# Designing a minibinder for a Maricaulis 2'-5' RNA ligase superfamily protein

Target sequence: MPAETLLALVCPEFALADYQQIQIWRREHDGVLADRVLPHITLVSPVSGWKPGDFTREIHARLAGQQPFDIVLDKAVSHLDTEAEAAMEWLVPTIGREALSALQDQLHAGALSAERPAGPSGIPHLTIGRGAEPAVSKARVAEINEAGLSIHCRASAVQIIRYKGDRVKLLERVPLGRER

Starting binder: MTEKEIEEESEKLAKKIKKLSDKERKKILDEIMEAYRNGEITKTIEVDGKKYELPVALLLNLLIYPIR

A model of the two together, with the target as the first chain:
């Protein structure tokens, strides 16, 4: 029986043309996931052994006072997963990077502190591909960077997601900032 | 839904989307864009009296790609 995991994401609001370009990359390089999950930046990586209510309450507690913010994804990078001997392609921000990192830290500041992954890059990112040989991955990101990359988007909510086998369910969308 | 079921339903829907007028297409796209802004994972849409419950990411891809 596949384990249930819980995670927290932001699905940034993109202009349609930028969404389309991101999805072209994801369909080509990240396979079927592009048709299942929206482009996203992970805030809390999948955790096991948590009750959904406990996880949801922890996320709400850590999000108190968080305001919406702008993000500009302006560099593609190749990230090598040495355990899998395969690479990922990430879009990473300048504007919004510190806000995203601080949000990740804040979400892990309480009961989730032991759940923060060891070893991966601390740079907030949107994954557009995975599984490629390192040289292929490097060529992909070089091409994207040469063409110029400047995708403006906005973080306005955190999505709490349950993952069970290949099924994905939205448990709650938590808006950032004050409700009108 | 299984991956095979999603693929089969999406192929059926893609054929119907090709036949939509610009007005009908825009109406459906607006509906899916609202689901996207709300962060929904799946959305049910109706085309020609038949309902399709599919991932929002897939629905957007179907409506965007056929323009090419």
């Amino acid at each position: 029986m596949p384990a249930e995991t819980l995670l927290a994401l932001v699905c940034p609001e993109f202009a349609l043309a930028d969404y389309q370009q991101i999805q072209i990359w994801r369909r080509e390089h990240d396979g079927v996931l592009a048709d299942r999950v929206l482009p996203h930046i992970t805030l809390v990586s999948p955790v096991s052994g948590w009750k959904p209510g406990d996880f949801t309450r922890e996320i709400h507690a850590r999000l108190a006072g968080q305001q919406p913010f702008d993000i500009v994804l302006d560099k593609a990078v190749s990230h090598l997963d040495t355990e899998a001997e395969a690479a990922m392609e990430w879009l990473v921000p300048t504007i919004g990077r510190e806000a995203l990192s601080a949000l990740q830290d804040q979400l892990h500041a309480g009961a989730l502190s032991a759940e923060r992954p060891a070893g991966p890059s601390g740079i907030p990112h949107l994954t557009i591909g995975r599984g490629a040989e390192p040289a292929v991955s490097k060529a992909r990101v070089a091409e994207i960077n040469e063409a110029g990359l400047s995708i403006h988007c906005r973080a306005s909510a955190v999505q709490i997601i349950r993952y069970k086998g290949d099924r994905v369910k939205l448990l709650e969308r938590v808006p950032l900032g004050r409700e009108r | 839904m299984t991956e095979k079921e999603i693929e089969e339903e999406s192929e059926k829907l893609a054929k119907k989307i090709k036949k939509l007028s610009d007005k009908e297409r825009k109406k459906i796209l607006d509906e899916i864009m609202e689901a996207y802004r709300n962060g929904e994972i799946t959305k049910t849409i109706e085309v020609d009296g038949k309902k399709y419950e599919l991932p929002v990411a897939l629905l957007l891809n179907l409506l965007i790609y056929p323009i090419r």

All structures and binding outcomes here are computer predictions, not measurements.

## Mutant 1

The starting binder is the first baseline. Its Arg37 grazes target Arg173, while Ala57 and Leu58, in its third helix, meet target Asp35; Ala57 also touches Leu38. What do R37F, A57K and L58E do?

Prediction: The mutant binds worse, with no reliable pose, so the baseline stands. Lysine may crowd the site, and glutamate may repel target Asp35.

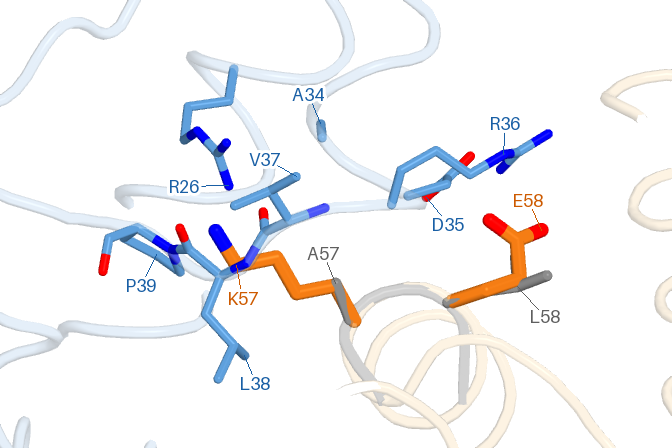
A57K and L58E overlaid on the baseline pose near target Asp35 and Leu38, with old side chains gray, new ones orange and target residues blue. Here and below, any dashes link polar atoms that lie close in one sampled model; some don't hold up in repeat predictions, and the text doesn't count them.

## Mutant 2

Binder Ile64 rests against the target's helical Leu16, Tyr19 and Gln20. What follows from I64S with A57M?

Prediction: Worse binding is expected, and the model finds no convincing placement. Serine gives up nonpolar surface, while methionine may need more room than alanine leaves.

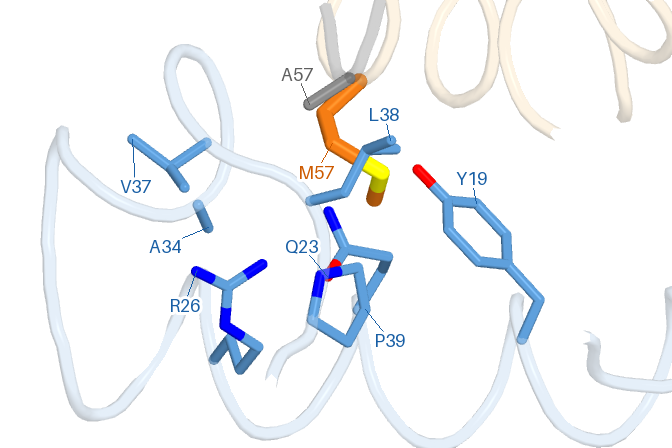
A57M overlaid on the baseline pose near target Ala34, Val37 and Leu38.

## Mutant 3

Tyr36, in the binder's second helix, hydrogen-bonds to the target's Phe14 backbone and contacts Tyr19 and Leu38. How does Y36K with A57V fare?

Prediction: It binds worse, without a dependable pose. Lysine may suit those nonpolar neighbors poorly, and even valine could be too bulky at binder position 57.

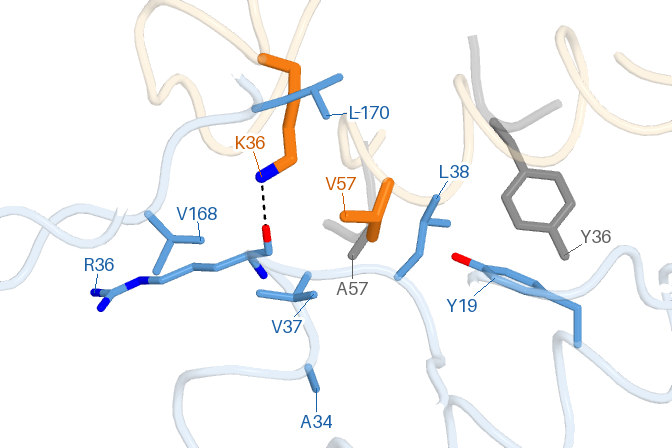
Y36K and A57V near target Tyr19, Val37 and Leu38.

## Mutant 4

Binder Leu60 touches target Tyr19; binder Asn61 contacts target Arg27 and hydrogen-bonds to Asp35. What about L60M and N61E?

Prediction: Binding is about unchanged, and the baseline stays. Methionine keeps the Tyr19 contact, while glutamate trades the hydrogen bond for a salt bridge with Arg27, plausibly an even exchange.

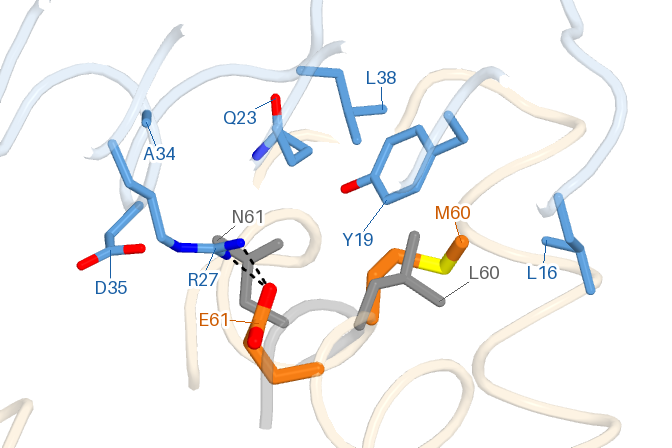
L60M and N61E near target Tyr19, Arg27 and Asp35.

## Mutant 5

The binder's loop residue Glu40 brushes target Leu38 and Leu170. What happens when E40R joins Y36L and R37A?

Prediction: This combination binds worse, and its pose is uncertain. Leucine cannot supply tyrosine's side-chain hydrogen bond, though any of the replacements could be responsible.

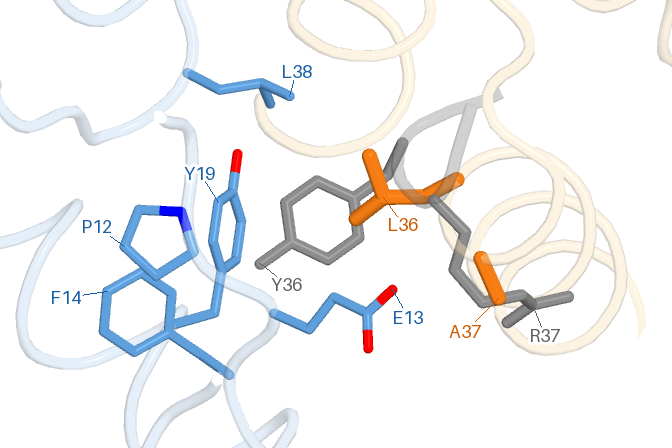
Y36L and R37A near target Glu13, Phe14 and Tyr19.

## Mutant 6

In the binder's loops, Ile41 lies against target strand residues Ile161, Val168 and Leu170, and Tyr65 grazes target Ile24 and Arg27. What do I41P and Y65F bring?

Prediction: The mutant binds much better and becomes the baseline. Pro41 contacts target Val168, Lys169 and Leu170, and Phe65 settles against Gln20, Gln23, Ile24 and Arg27. Removing the hydroxyl may let the ring sit closer, but the two contributions cannot be separated.

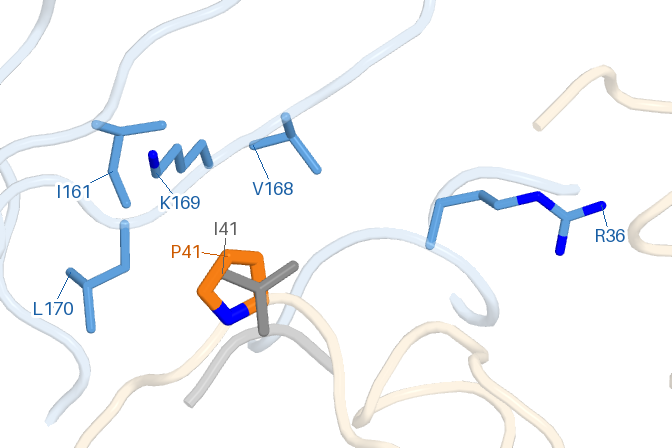
I41P near target Val168, Lys169 and Leu170.

## Mutant 7

Binder Asn38 lightly touches target Gln159 and Arg173. Binder Ile64 contacts target Tyr19 and Gln20. How do N38W and I64L compare?

Prediction: They bind worse, in a different pose. Binder Trp38 meets target Lys169, and Leu64 moves to target Arg173. Isoleucine's branching may matter for fitting the target helix.

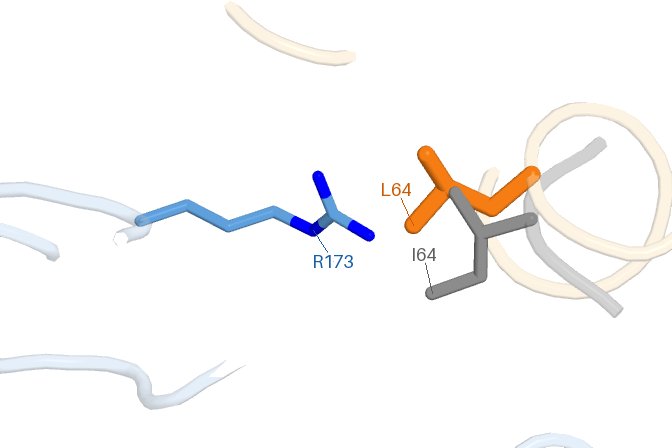
I64L near target Arg173, with the baseline binder overlaid on the mutant's pose.

## Mutant 8

Binder Tyr36 now hydrogen-bonds to the backbones of target Pro12 and Phe14. What does Y36Q do alongside N38W?

Prediction: Binding is worse. Gln36 keeps the Pro12 bond but loses the Phe14 bond, and Trp38 lies against target Arg173, with backbone hydrogen bonds to it and Gln159. Binder Ala57 and Ile64 each lose an interaction, perhaps offsetting those gains.

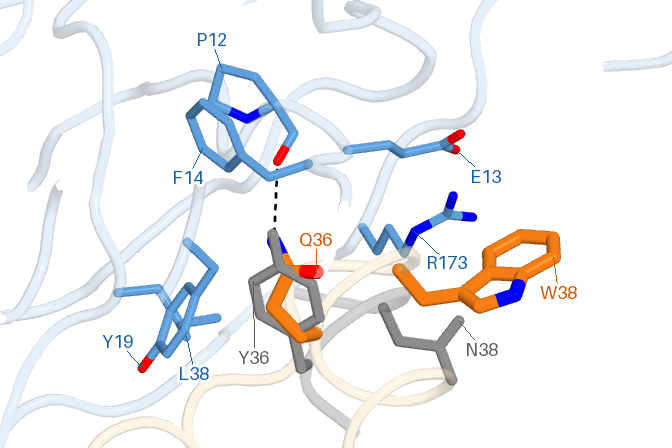
Y36Q and N38W near target Pro12, Phe14 and Arg173.

## Mutant 9

Ile6, in the binder's first helix, contacts target Arg36; Met33, in its second, contacts target Leu16. What comes of I6L and M33F?

Prediction: Much worse binding results. Phe33 adds target Tyr19, but the pose shifts, binder Leu6 and Pro55 lose target Arg36, and binder Pro41 loses Val168 and Lys169. The rigid ring may push the binder out of position.

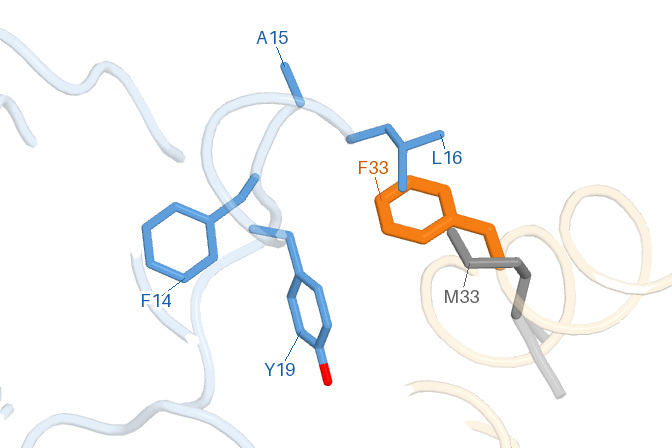
M33F near target Leu16 and Tyr19.

## Mutant 10

Binder Glu7 skims target Arg36, and binder Pro41 covers the target strand at Val168. How do E7D and P41K perform?

Prediction: The pair binds much worse, with no trustworthy pose. A positive charge probably suits this largely nonpolar patch beside target Lys169 poorly.

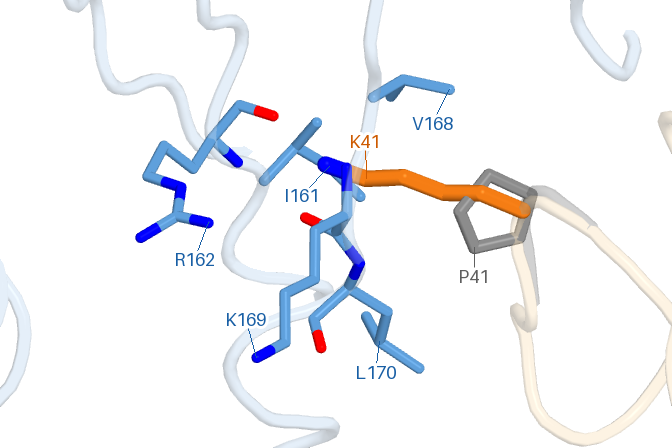
P41K overlaid on the baseline pose near target Val168, Lys169 and Leu170.

## Mutant 11

Binder Ala57 nestles against target Asp35 through Leu38, and binder Phe65 against the helix bearing Ile24. What about A57Y with F65Q?

Prediction: Binding becomes much worse, and no clear pose emerges. Tyrosine probably overfills alanine's space, while glutamine sacrifices the aromatic surface at position 65.

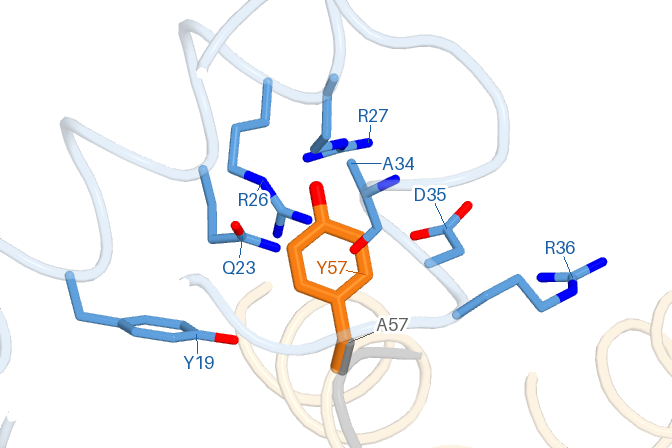
A57Y overlaid on the baseline pose near target Gln23, Ala34 and Asp35.

## Mutant 12

Ile32, in the binder's second helix, has no consistent target contact. What if I32L accompanies Y36Q and N38W?

Prediction: This mutant binds much better, and all three replacements enter the baseline. Gln36 and Trp38 sit much as in mutant 8, which differs only in lacking I32L, so that replacement makes the difference in this setting. Leu32 itself stays off the target, but binder Leu29 now reaches target Leu16 and binder Met33 reaches Tyr19, suggesting a subtly repositioned helix.

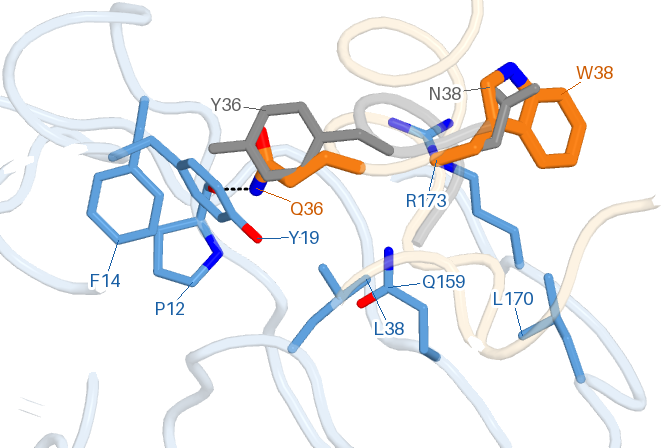
Y36Q and N38W near target Pro12, Gln159 and Arg173.

## Mutant 13

Binder Leu29 touches target Leu16, and binder Val56 touches Leu38. Binder Asn61 hydrogen-bonds to target Gln23, Asp35 and the Ala34 backbone. What do L29Q, V56L and N61A yield?

Prediction: Together they bind much worse. Leu56 keeps its contact, but Gln29 leaves Leu16, and Ala61 cannot maintain the hydrogen bonds. Binder Gln36 also loses target Pro12 and Leu38. These losses probably outweigh new contacts from binder Phe65 and Ile67.

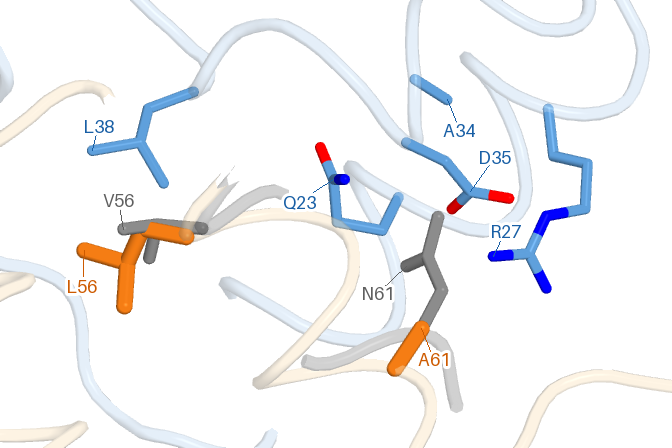
N61A and V56L near target Gln23, Asp35 and Leu38.

## Mutant 14

Binder Leu58 contacts target Asp35, and their backbones share a hydrogen bond. Binder Ile6 and Leu60 touch target Arg36 and Tyr19, respectively. How do I6M, L58V and L60F fare?

Prediction: The model expects much worse binding and cannot place the binder confidently. All three remain nonpolar, so shape is the likelier problem.

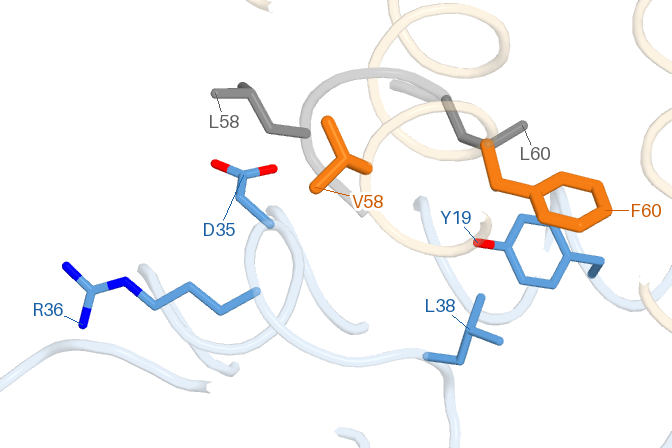
L58V and L60F near target Asp35 and Tyr19.

## Mutant 15

Binder Pro41 contacts target Val168, Lys169 and Leu170, whereas Ile67, near the binder's end, has no lasting contact. What do P41M and I67K change?

Prediction: The mutant binds better and takes over as the baseline. Met41 reaches Ile161 in place of Leu170, and binder Asn61 regains target Arg27. Flexible methionine may fit the strand surface well, though Lys67, still off the target, could help indirectly.

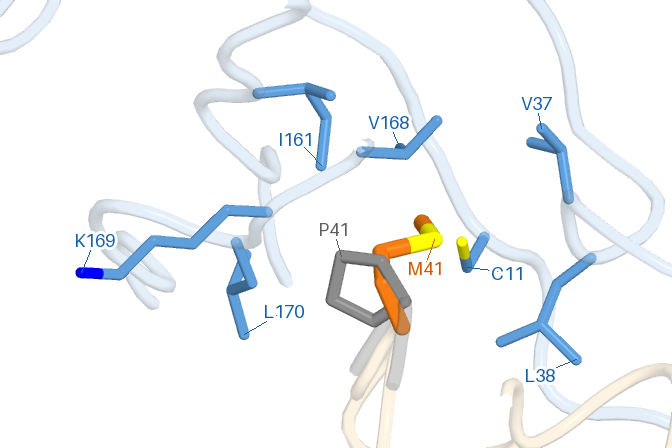
P41M near target Ile161, Val168 and Lys169.

## Mutant 16

Binder Ile6 rests on target Arg36, and binder Arg37 on target Glu13. What is the effect of I6Y and R37Y?

Prediction: The result binds worse. Both contacts persist, and Tyr37 adds a hydrogen bond to the target's Phe14 backbone, so contacts alone do not explain it. Losing a positive charge near Glu13 may contribute.

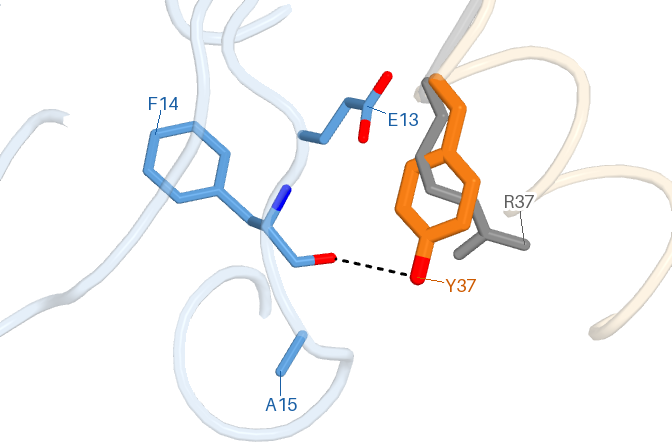
R37Y near target Glu13 and Phe14.

## Mutant 17

Binder Gln36 hydrogen-bonds to the target's Pro12 backbone and touches Tyr19 and Leu38; binder Met41 spans target Ile161, Val168 and Lys169. What about Q36W and M41L?

Prediction: Much worse binding is computed. Trp36 contacts target Glu13 and Leu38 but loses Pro12 and Tyr19, while Leu41 touches only Leu170. Tryptophan's bulk may disturb the helix, since binder Met33 and Trp38 also lose interactions.

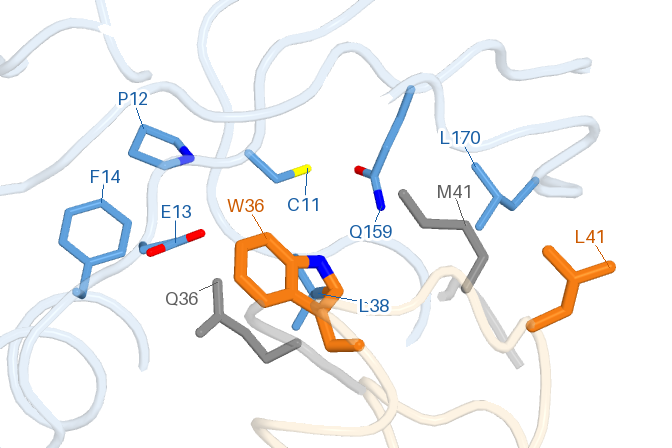
Q36W and M41L near target Glu13, Leu38 and Leu170.

## Mutant 18

Binder Gln36, Val56 and Leu60 together cover target Tyr19 and Leu38. What follows from Q36Y, V56A and L60K?

Prediction: This version binds much worse and adopts another pose, with none of the three holding a target contact. Tyrosine fits position 36 in earlier baselines, so lost nonpolar packing at 56 and 60 is a plausible cause.

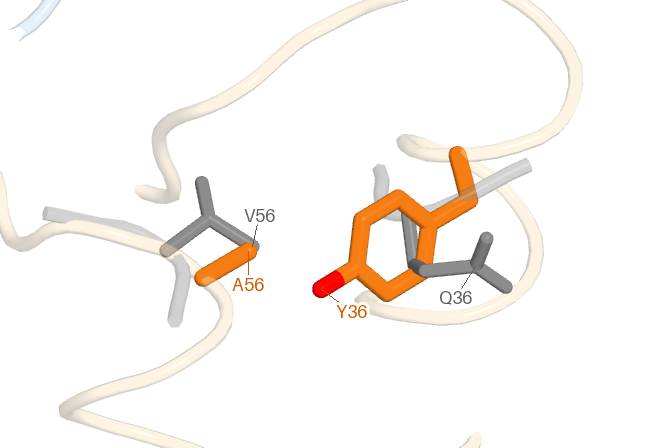
Q36Y and V56A, with the baseline binder overlaid on the mutant's pose.

## What the predictions favor

Mutant 15 is the best overall, predicted to bind much better than the start through a confidently modelled interface. It carries I32L, Y36Q, N38W, I41M, Y65F and I67K.

Final binder: MTEKEIEEESEKLAKKIKKLSDKERKKILDELMEAQRWGEMTKTIEVDGKKYELPVALLLNLLIFPKR

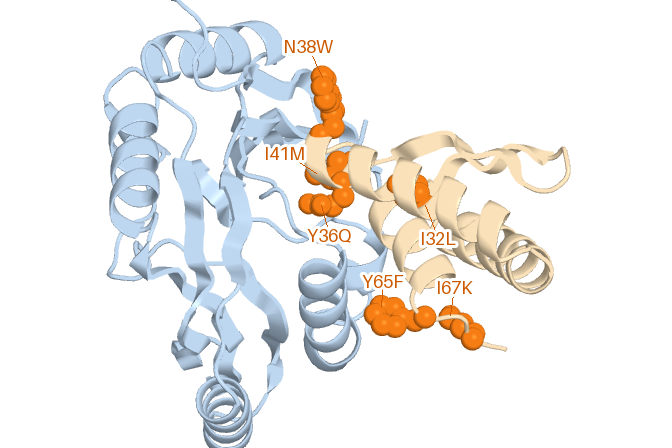
The final complex, with target pale blue, binder pale orange and changed side chains as orange spheres.

The predictions favor nonpolar coverage of the target helix from Leu16 to Arg27, supplied by binder Leu29, Met33, Leu60, Ile64 and Phe65. Binder Val56, a small Ala57 and Leu58 fit the target's Asp35 to Leu38 stretch, while binder Glu3, Ile6 and Pro55 hold target Arg36. Binder position 41 suits methionine or proline against the strand around target Val168.

Polar partners are favored at binder position 61, where asparagine bonds to target Gln23 and Asp35, and at 36, where glutamine or tyrosine bonds to the target backbone. Gln36 with Trp38, which lies on target Arg173, is favored only alongside Leu32.

Because replacements come in groups, individual blame remains tentative. Still, the predictions argue against anything larger than alanine at binder position 57, lysine at 36, 41 or 60, added aromatic bulk at 33 or 60, and losing the hydrogen-bonding side chain at 61.